# Editing a minibinder against subunit E of an archaeal A-type ATP synthase

The binder covered a largely helical surface on subunit E of an archaeal A-type ATP synthase. Leucine, isoleucine, valine and alanine side chains formed much of this surface, with charged residues around them and a short strand and loops to one side. The 63-residue starting design lay against it with two helices, followed by a loop running to the end of the chain.

Target sequence: MALDSVKMEIDRSAEEAVKAVKAETDAEIARINADADAKIASIRERENKRLEESIARLSRQEISSTELESKKIVLVEKKEILEEAFAATLADLESAPKEKKLAQYKKMVQAAKQAIDKPKAYMSPADSFKAADLDVSEIVKDERITGGLILESEDGSVQVDMQYKTILKTVWDREMKSLSDTLFG

Starting binder: SSLERYLDALLDYLTELLKEAEKNGDTEAMRRIMRQAMKTLVIRAIVNGESSSDAAAIIRRRR

Co-folded model of the target and the binder:
């Protein structure tokens, strides 16, 4: 009976943690969707205006065979777009509201716990989270970190790098082919 | 998970919008969509624990 009661409490605690993570994650989806919806609406309005301008241009200029030269110019701009998107994305992540950062940092810690039992967290001085908030053994402020966490085992033998710039670079390198195919295909 | 599926669906939608913007030569739209797509990719990586797999590849052993 005492063992069953402890197991029930552990199971309930795990269910509560999953619900909390799911709730925070659902809130993040809603924020992402709202931002995407606003940009989609702006894009649709601009696409309609561009169609009208394109029709007027076509009826006035009768141009279609020189589209190849304009694509060369767009290629240069696509490289610029990728570079600007990287920098802007990193800035967005680093300047995100405290609540979004907290939810992400909790996920980072949970991911690191697959390799580290009781992680110590290195964190930007600009972030104000406490060890209890993140479920880590200790927080060490590190001026070289601009966002995200570096998680380290107690004996220092294992590090898991979860900095925003590291994650973004990994995503960039891994997904660049897919993104490039979308832009250049 | 349901969050993972939501993020995948959002990425699919952003990719379609990016294709439409590219066809129209609308570079301003492409910039905005790409920024959102990259941010969504990072959030997906964090949510899925993909960073733990990549971060495990960055694990440094000290002697």
């Amino acid at each position: 009976m005492a063992l069953d009661s402890v197991k029930m409490e552990i199971d309930r605690s795990a269910e509560e943690a999953v619900k909390a993570v799911k709730a925070e994650t659902d809130a993040e989806i809603a924020r992402i969707n709202a931002d995407a919806d606003a940009k989609i609406a702006s894009i649709r309005e601009r696409e309609n205006k561009r169609l009208e301008e394109s029709i007027a241009r076509l009826s006035r200029q009768e141009i279609s065979s020189t589209e190849l030269e304009s694509k060369k110019i767009v290629l240069v701009e696509k490289k610029e777009i990728l570079e600007e998107a990287f920098a802007a994305t990193l800035a967005d992540l680093e300047s995100a509201p405290k609540e979004k950062k907290l939810a992400q940092y909790k996920k980072m810690v949970q991911a690191a716990k697959q390799a580290i039992d009781k992680p110590k967290a290195y964190m930007s001085p600009a972030d104000s989270f406490k060890a209890a908030d993140l479920d880590v053994s200790e927080i060490v402020k590190d001026e070289r970190i601009t966002g995200g966490l570096i998680l380290e085992s107690e004996d220092g033998s294992v590090q898991v790098d979860m900095q925003y710039k590291t994650i973004l670079k990994t995503v960039w390198d891994r997904e660049m082919k897919s993104l490039s195919d979308t832009l250049f295909g | 998970s349901s969050l993972e599926r939501y993020l995948d669906a959002l990425l699919d939608y952003l990719t379609e919008l990016l294709k439409e913007a590219e066809k129209n030569g609308d570079t301003e739209a492409m910039r905005r969509i790409m920024r959102q797509a990259m941010k969504t990719l990072v959030i997906r990586a964090i949510v899925n624990g993909e960073s733990s797999s990549d971060a495990a590849a960055i694990i440094r052993r000290r002697r």

All structures and outcomes here were computed with a structural model, so the effects are plausible predictions that no experiment has checked. Every edit was made in the binder, and each round was compared with the best design so far.

## Round 1: Ser52Pro + Ala55Gly

Ser52Pro + Ala55Gly left predicted binding about the same. In the binder's loop, Ser52 had only grazed target Met162, whereas Pro52 rested against target Asp161, Thr166 and Ile167. Position 55 had no lasting contact before or after. The proline's added contact brought no net gain, and the starting design was kept.

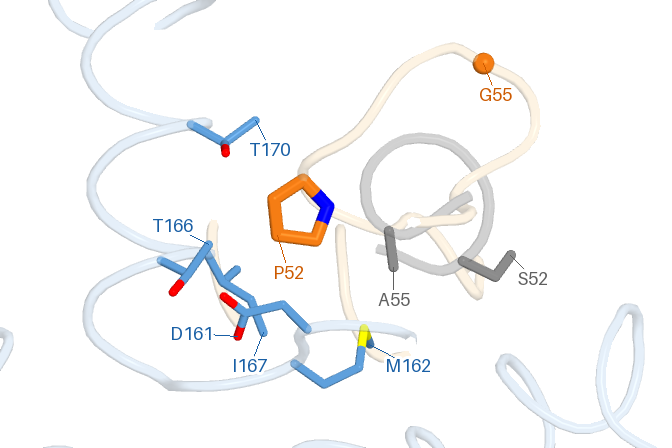
Ser52Pro + Ala55Gly near target Asp161, Met162, Thr166 and Ile167, with the old binder overlaid on the new pose; old side chains are gray, new ones orange and target residues blue. Each close-up shows one of several predicted models, with close polar atoms joined by dashes; the discussion ignores those that don't recur across predictions.

## Round 2: Ser2Ala + Ile59Gly

The calculation made little distinction between Ser2Ala + Ile59Gly and the starting design. Position 2, in the first helix, stayed clear of the target. In the loop, Ile59 had brushed target Val158 and Gln159, and Gly59 brushed only Gln159. Little contact was at stake, and neither edit was retained.

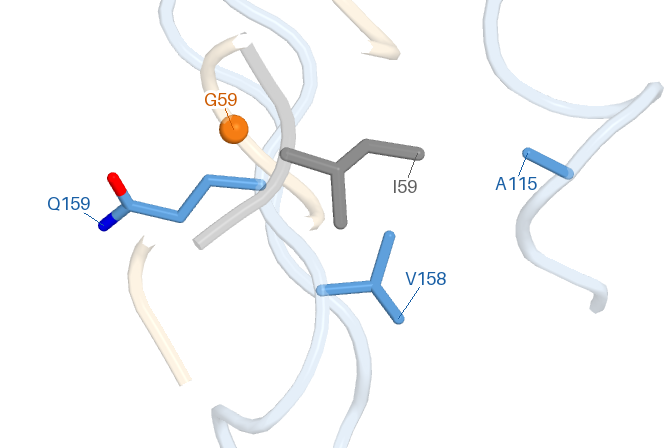
Ile59Gly beside target Ala115, Val158 and Gln159.

## Round 3: Tyr6Phe + Asp26Glu + Ala29Leu + Arg61Thr

Tyr6Phe + Asp26Glu + Ala29Leu + Arg61Thr was predicted to impair binding and was discarded. Leu29, in the second helix, newly reached target Thr66, and Glu26 grazed target Lys71. Position 6 remained out of contact, while position 61 still skimmed target Ser157.

As the binder moved, its Lys39 gained a salt bridge to target Asp92, but its Glu50 lost one to target Arg174. These changes do not single out a cause.

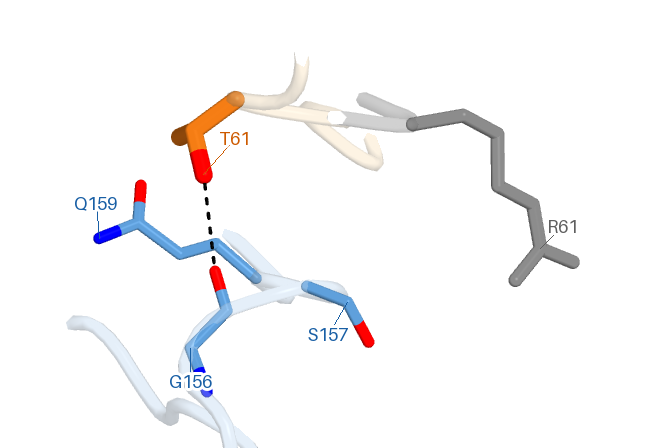
Arg61Thr near target Gly156, Ser157 and Gln159, with the old binder overlaid on the new pose.

## Round 4: Glu20Phe + Asp26Tyr + Val42Lys + Ile59Val

With Glu20Phe + Asp26Tyr + Val42Lys + Ile59Val, predicted affinity decreased sharply, and the variant was dropped. The model could no longer place the binder reliably. Of the replaced residues, only Val42 had been firmly engaged, lying between the second helix and target Leu93 and Leu168. Burying a charge among leucines is costly, which makes Lys42 the likeliest cause, though it was not tested alone.

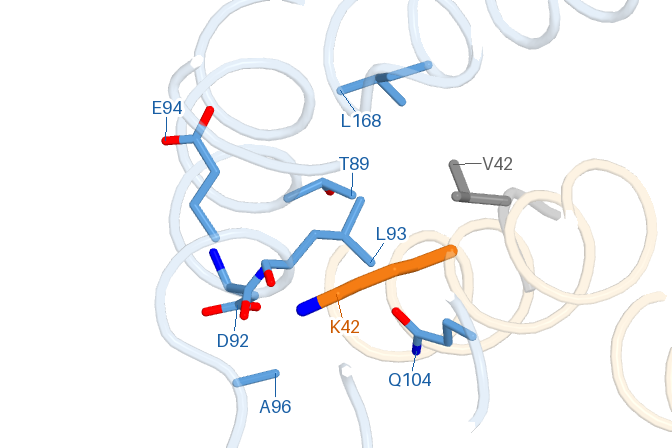
Val42Lys overlaid on the earlier pose, near target Asp92, Leu93 and Leu168.

## Round 5: Ile59Gly

Ile59Gly on its own came out ahead in the prediction and gave a new best design so far. The light touch on target Val158 and Gln159 disappeared, and the binder settled differently. Glycine may have let the loop relax, but the contacts do not explain the gain, or its absence when Ser2Ala accompanied this edit in round 2.

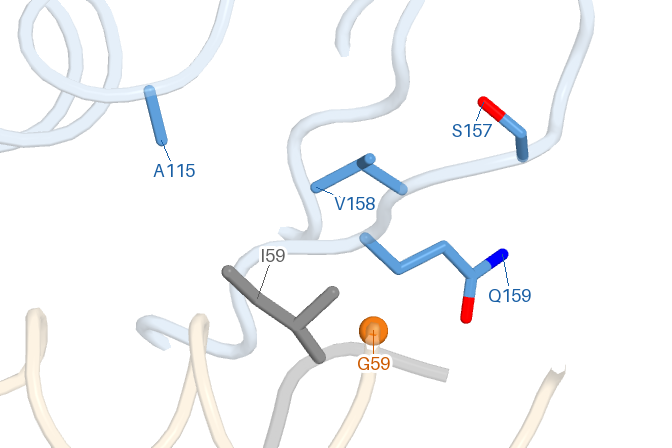
Ile59Gly near target Ser157, Val158 and Gln159.

## Round 6: Lys19Leu + Met30Tyr + Arg31Trp + Glu50Tyr

Lys19Leu + Met30Tyr + Arg31Trp + Glu50Tyr was disfavored by the calculation and set aside. Leu19 met target Leu183, Tyr30 added target Phe184 to the methionine's contacts, and Trp31 spread across target Ile81, Glu84, Ala85 and Ala88. However, the salt bridge from binder Arg31 to target Glu84 was gone. Tyr50 lay against target Thr170, giving up the bridge to target Arg174, which binder Asp54 took over. The extra hydrophobic contact may not have repaid the disturbed charge pairing.

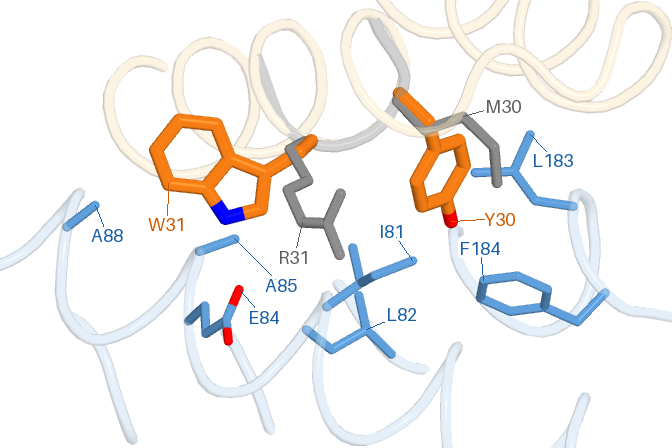
Arg31Trp + Met30Tyr near target Ile81, Glu84, Leu183 and Phe184, with the old binder overlaid on the new pose.

## Round 7: Glu22Thr + Ala56Ser

Glu22Thr + Ala56Ser was predicted to improve binding, and both edits were carried forward. Thr22, in the first helix, kept the contact with target Leu183 but gave up the salt bridge to target Lys78. Ser56, like the alanine before it, had no stable partner on the target. Binder Thr27 and Met34 also lost some packing as the binder moved. The contacts therefore do not account for the gain, although the bridge to Lys78 was apparently dispensable.

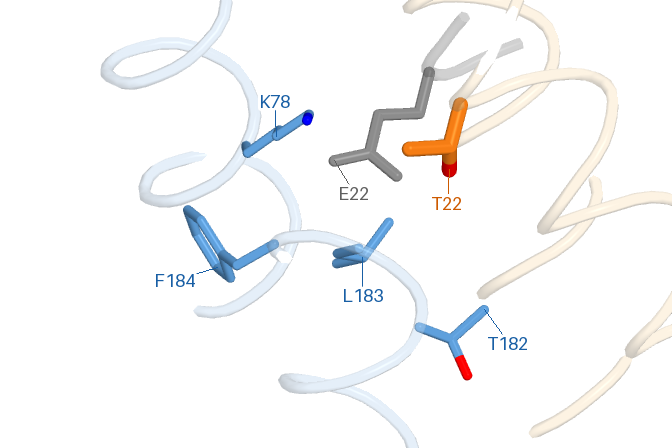
Glu22Thr beside target Lys78, Thr182 and Leu183.

## Round 8: Glu50Ala + Ser52Asp + Ser53Gly + Ile58Val

Glu50Ala + Ser52Asp + Ser53Gly + Ile58Val, all in the loop, came out level in the prediction and was not adopted. By then Glu50 had a backbone hydrogen bond to target Gln114. Ala50 kept it and nestled against target Lys107, Gln110 and Ala111. Gly53 also formed a backbone hydrogen bond to Gln114, which Asp52 just reached, and Val58 touched target Met162 as well as Ile167. Binder Thr22, meanwhile, left target Leu183. As in round 1, more loop contact did not raise predicted affinity.

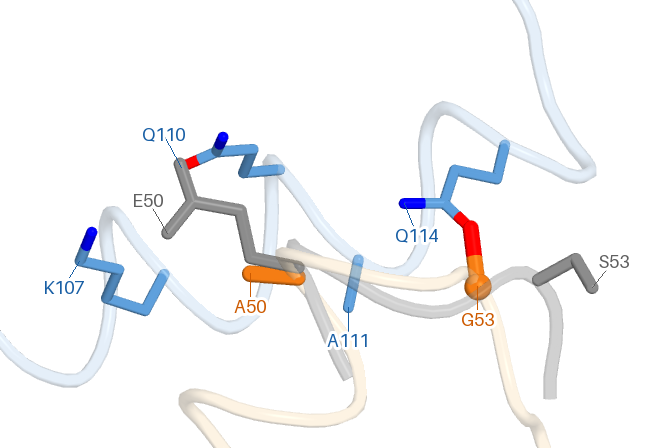
Glu50Ala + Ser53Gly beside target Lys107, Gln110, Ala111 and Gln114.

## Round 9: Lys39Tyr

Lys39Tyr made no appreciable difference to predicted binding, so the lysine stayed. In the second helix, Lys39 had lain against target Asp92 and Leu93, and the broader tyrosine also covered target Thr89. Binder Met34, Arg35 and Met38 gained contacts, while binder Ile46 lost target Lys107. The site seemed to accept a ring without rewarding it.

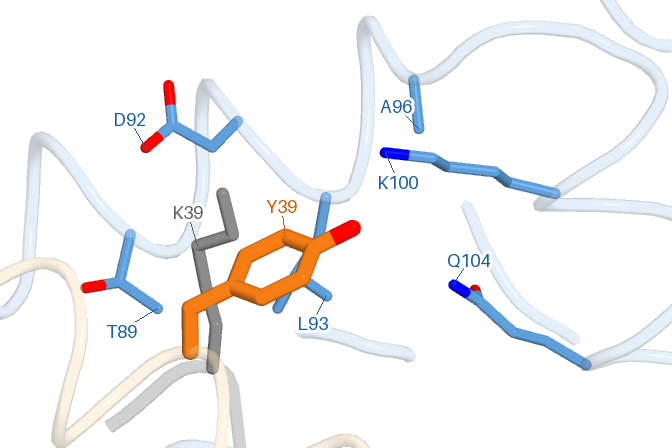
Lys39Tyr beside target Thr89, Asp92 and Leu93.

## Round 10: Met34Leu + Met38Val + Lys39Tyr + Leu41His

Predicted affinity increased with Met34Leu + Met38Val + Lys39Tyr + Leu41His, which became the best design so far. All four positions lay in the second helix. Leu34 kept target Ile81 and Leu179 and exchanged Leu183 for Leu82 and Ala85. Val38 retained target Thr89 and Trp172, His41 retained target Val171 and Glu175, and Tyr39 again added target Thr89.

Branched side chains are less flexible than methionine and may have seated the helix more snugly. Tyr39 alone had not helped, so the gain probably involved at least one of the other edits.

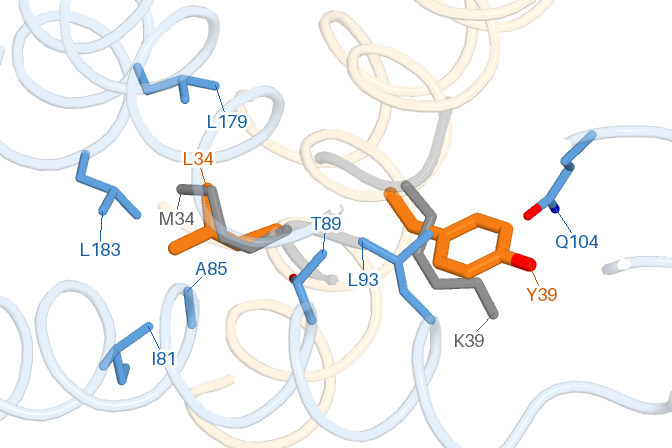
Met34Leu + Lys39Tyr near target Ile81, Ala85, Thr89, Leu93 and Leu179.

## Round 11: Leu34Met + His41Leu

Leu34Met + His41Leu, which reversed half of round 10, was about as likely to bind, by the model, and was not kept. Met34 traded target Ala85 for Leu183, and Leu41 added target Leu179, while binder Thr22, Thr27 and Val42 lost some packing. Since the advantage largely survived, Val38, perhaps together with Tyr39, was its more probable source.

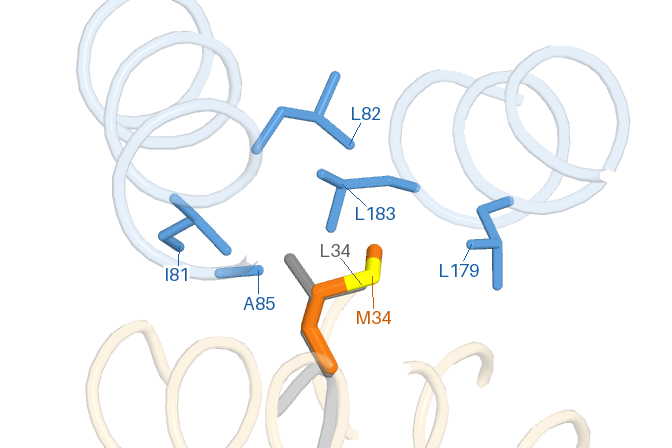
Leu34Met among target Ile81, Leu82, Ala85, Leu179 and Leu183, with the old binder overlaid on the new pose.

## Round 12: Lys19Ala + Arg31Lys

Lys19Ala + Arg31Lys came out behind in the prediction and was rejected. Ala19 hardly reached target Thr182, where the lysine had rested. Lys31 stayed against target Ile81 but formed no salt bridge to target Glu84, despite keeping the positive charge. Arginine's longer reach and broad charged tip may suit that gap better, although the shortening at position 19 could also have contributed.

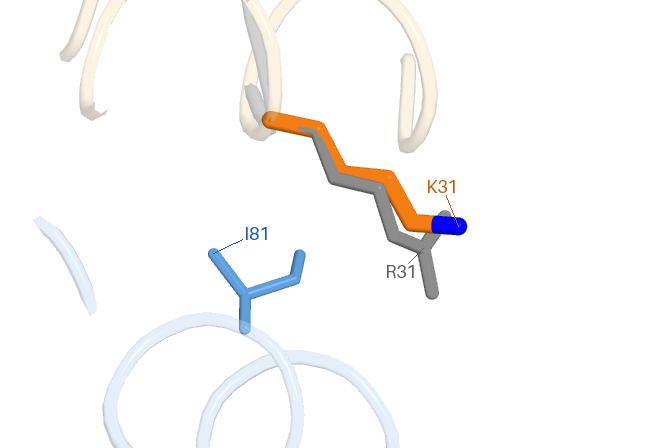
Arg31Lys beside target Ile81, with the old binder overlaid on the new pose.

## Round 13: Arg31Asp + Arg35Val + Gly59Thr + Arg60Ser

Arg31Asp + Arg35Val + Gly59Thr + Arg60Ser was far less likely to bind, by the model, and was abandoned. No dependable binding arrangement emerged. Arg31 and Arg35 had paired with target Glu84 and Asp92, whereas loop positions 59 and 60 had made little or no contact. Removing both bridges and putting a negative charge beside Glu84 probably did most of the damage.

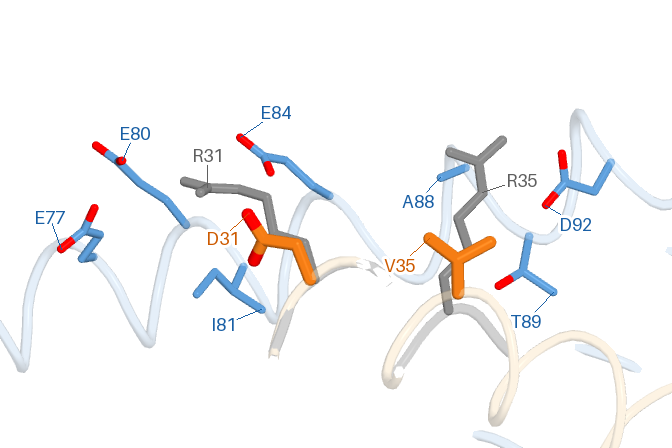
Arg31Asp + Arg35Val overlaid on the earlier pose, near target Ile81, Glu84, Ala88 and Asp92.

## Round 14: Arg31His + Tyr39Met

Arg31His + Tyr39Met lowered predicted affinity, leaving the best design so far unchanged. Met39 touched the same target residues as the tyrosine: Thr89, Asp92 and Leu93. His31, short and mostly uncharged, kept target Ile81 but not the bridge to target Glu84. As in round 12, binder Thr27 also slipped off Ile81. The shared pattern suggests that losing Arg31 was the main cost.

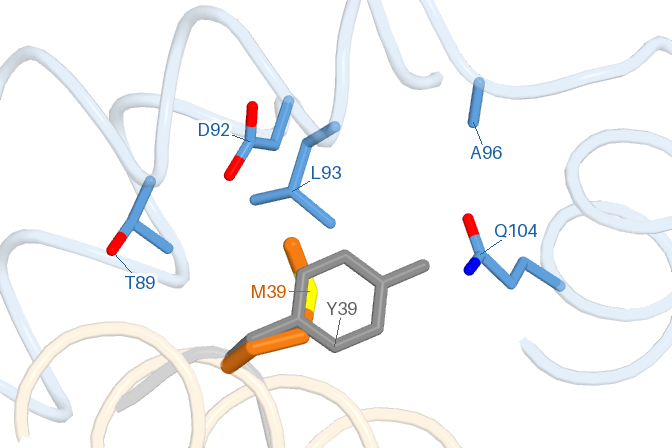
Tyr39Met beside target Thr89, Asp92 and Leu93.

## Round 15: Met30Lys + Arg31Met + Arg35Tyr + His41Asn

The calculation strongly disfavored Met30Lys + Arg31Met + Arg35Tyr + His41Asn, and it was not taken forward. The binder's position became too uncertain to assign contacts. Both arginines that had paired with the target's acids were gone, and Lys30 introduced a positive charge where methionine had lain against target Lys78 and Ile81. Asn41 also offered less surface to target Val171. Any of these changes could have contributed.

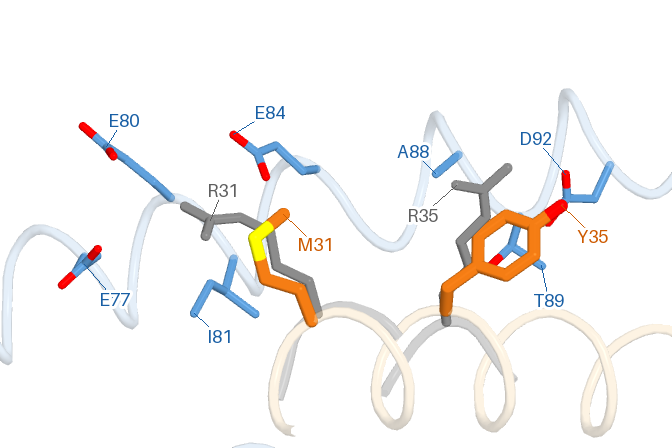
Arg35Tyr + Arg31Met overlaid on the earlier pose, near target Ile81, Glu84, Ala88 and Asp92.

## The resulting design

The design from round 10 was the best overall. It carried Glu22Thr + Met34Leu + Met38Val + Lys39Tyr + Leu41His + Ala56Ser + Ile59Gly, had a confidently modelled interface, and was predicted to bind far better than the starting design.

Final binder: SSLERYLDALLDYLTELLKEATKNGDTEAMRRILRQAVYTHVIRAIVNGESSSDASAIGRRRR

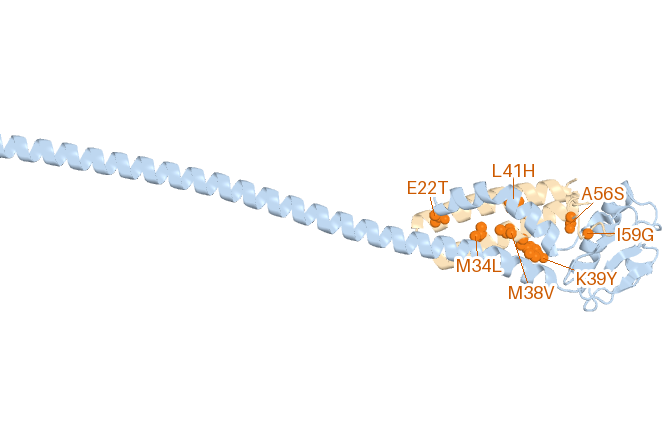
The whole final complex, with the target in pale blue, the binder in pale orange and side chains that differ from the start as orange spheres.

## What this target wants from a binder

The predictions favored an interface carried by the binder's second helix, with a nonpolar center: leucine or methionine at 34 against target Ile81, Leu82 and Leu179, a compact valine at 38 against target Thr89 and Trp172, and valine at 42 against target Leu93 and Leu168. Binder Ile46 extended this strip to target Met108 and Ile167, and binder Leu18 covered target Leu183, though neither was varied.

Along the edge, the calculation favored arginines at binder positions 31 and 35, facing target Glu84 and Asp92. Every variant lacking Arg31 fell behind, and those lacking both fell far behind, though always alongside other edits. Binder position 39 accepted lysine or tyrosine, and position 41 leucine or histidine. Glycine was favored at 59, while extra loop contacts brought no predicted gain.

By these predictions, a design should avoid replacing the two arginines, placing an acid opposite target Glu84, or putting lysine into the nonpolar contacts at binder positions 30 and 42.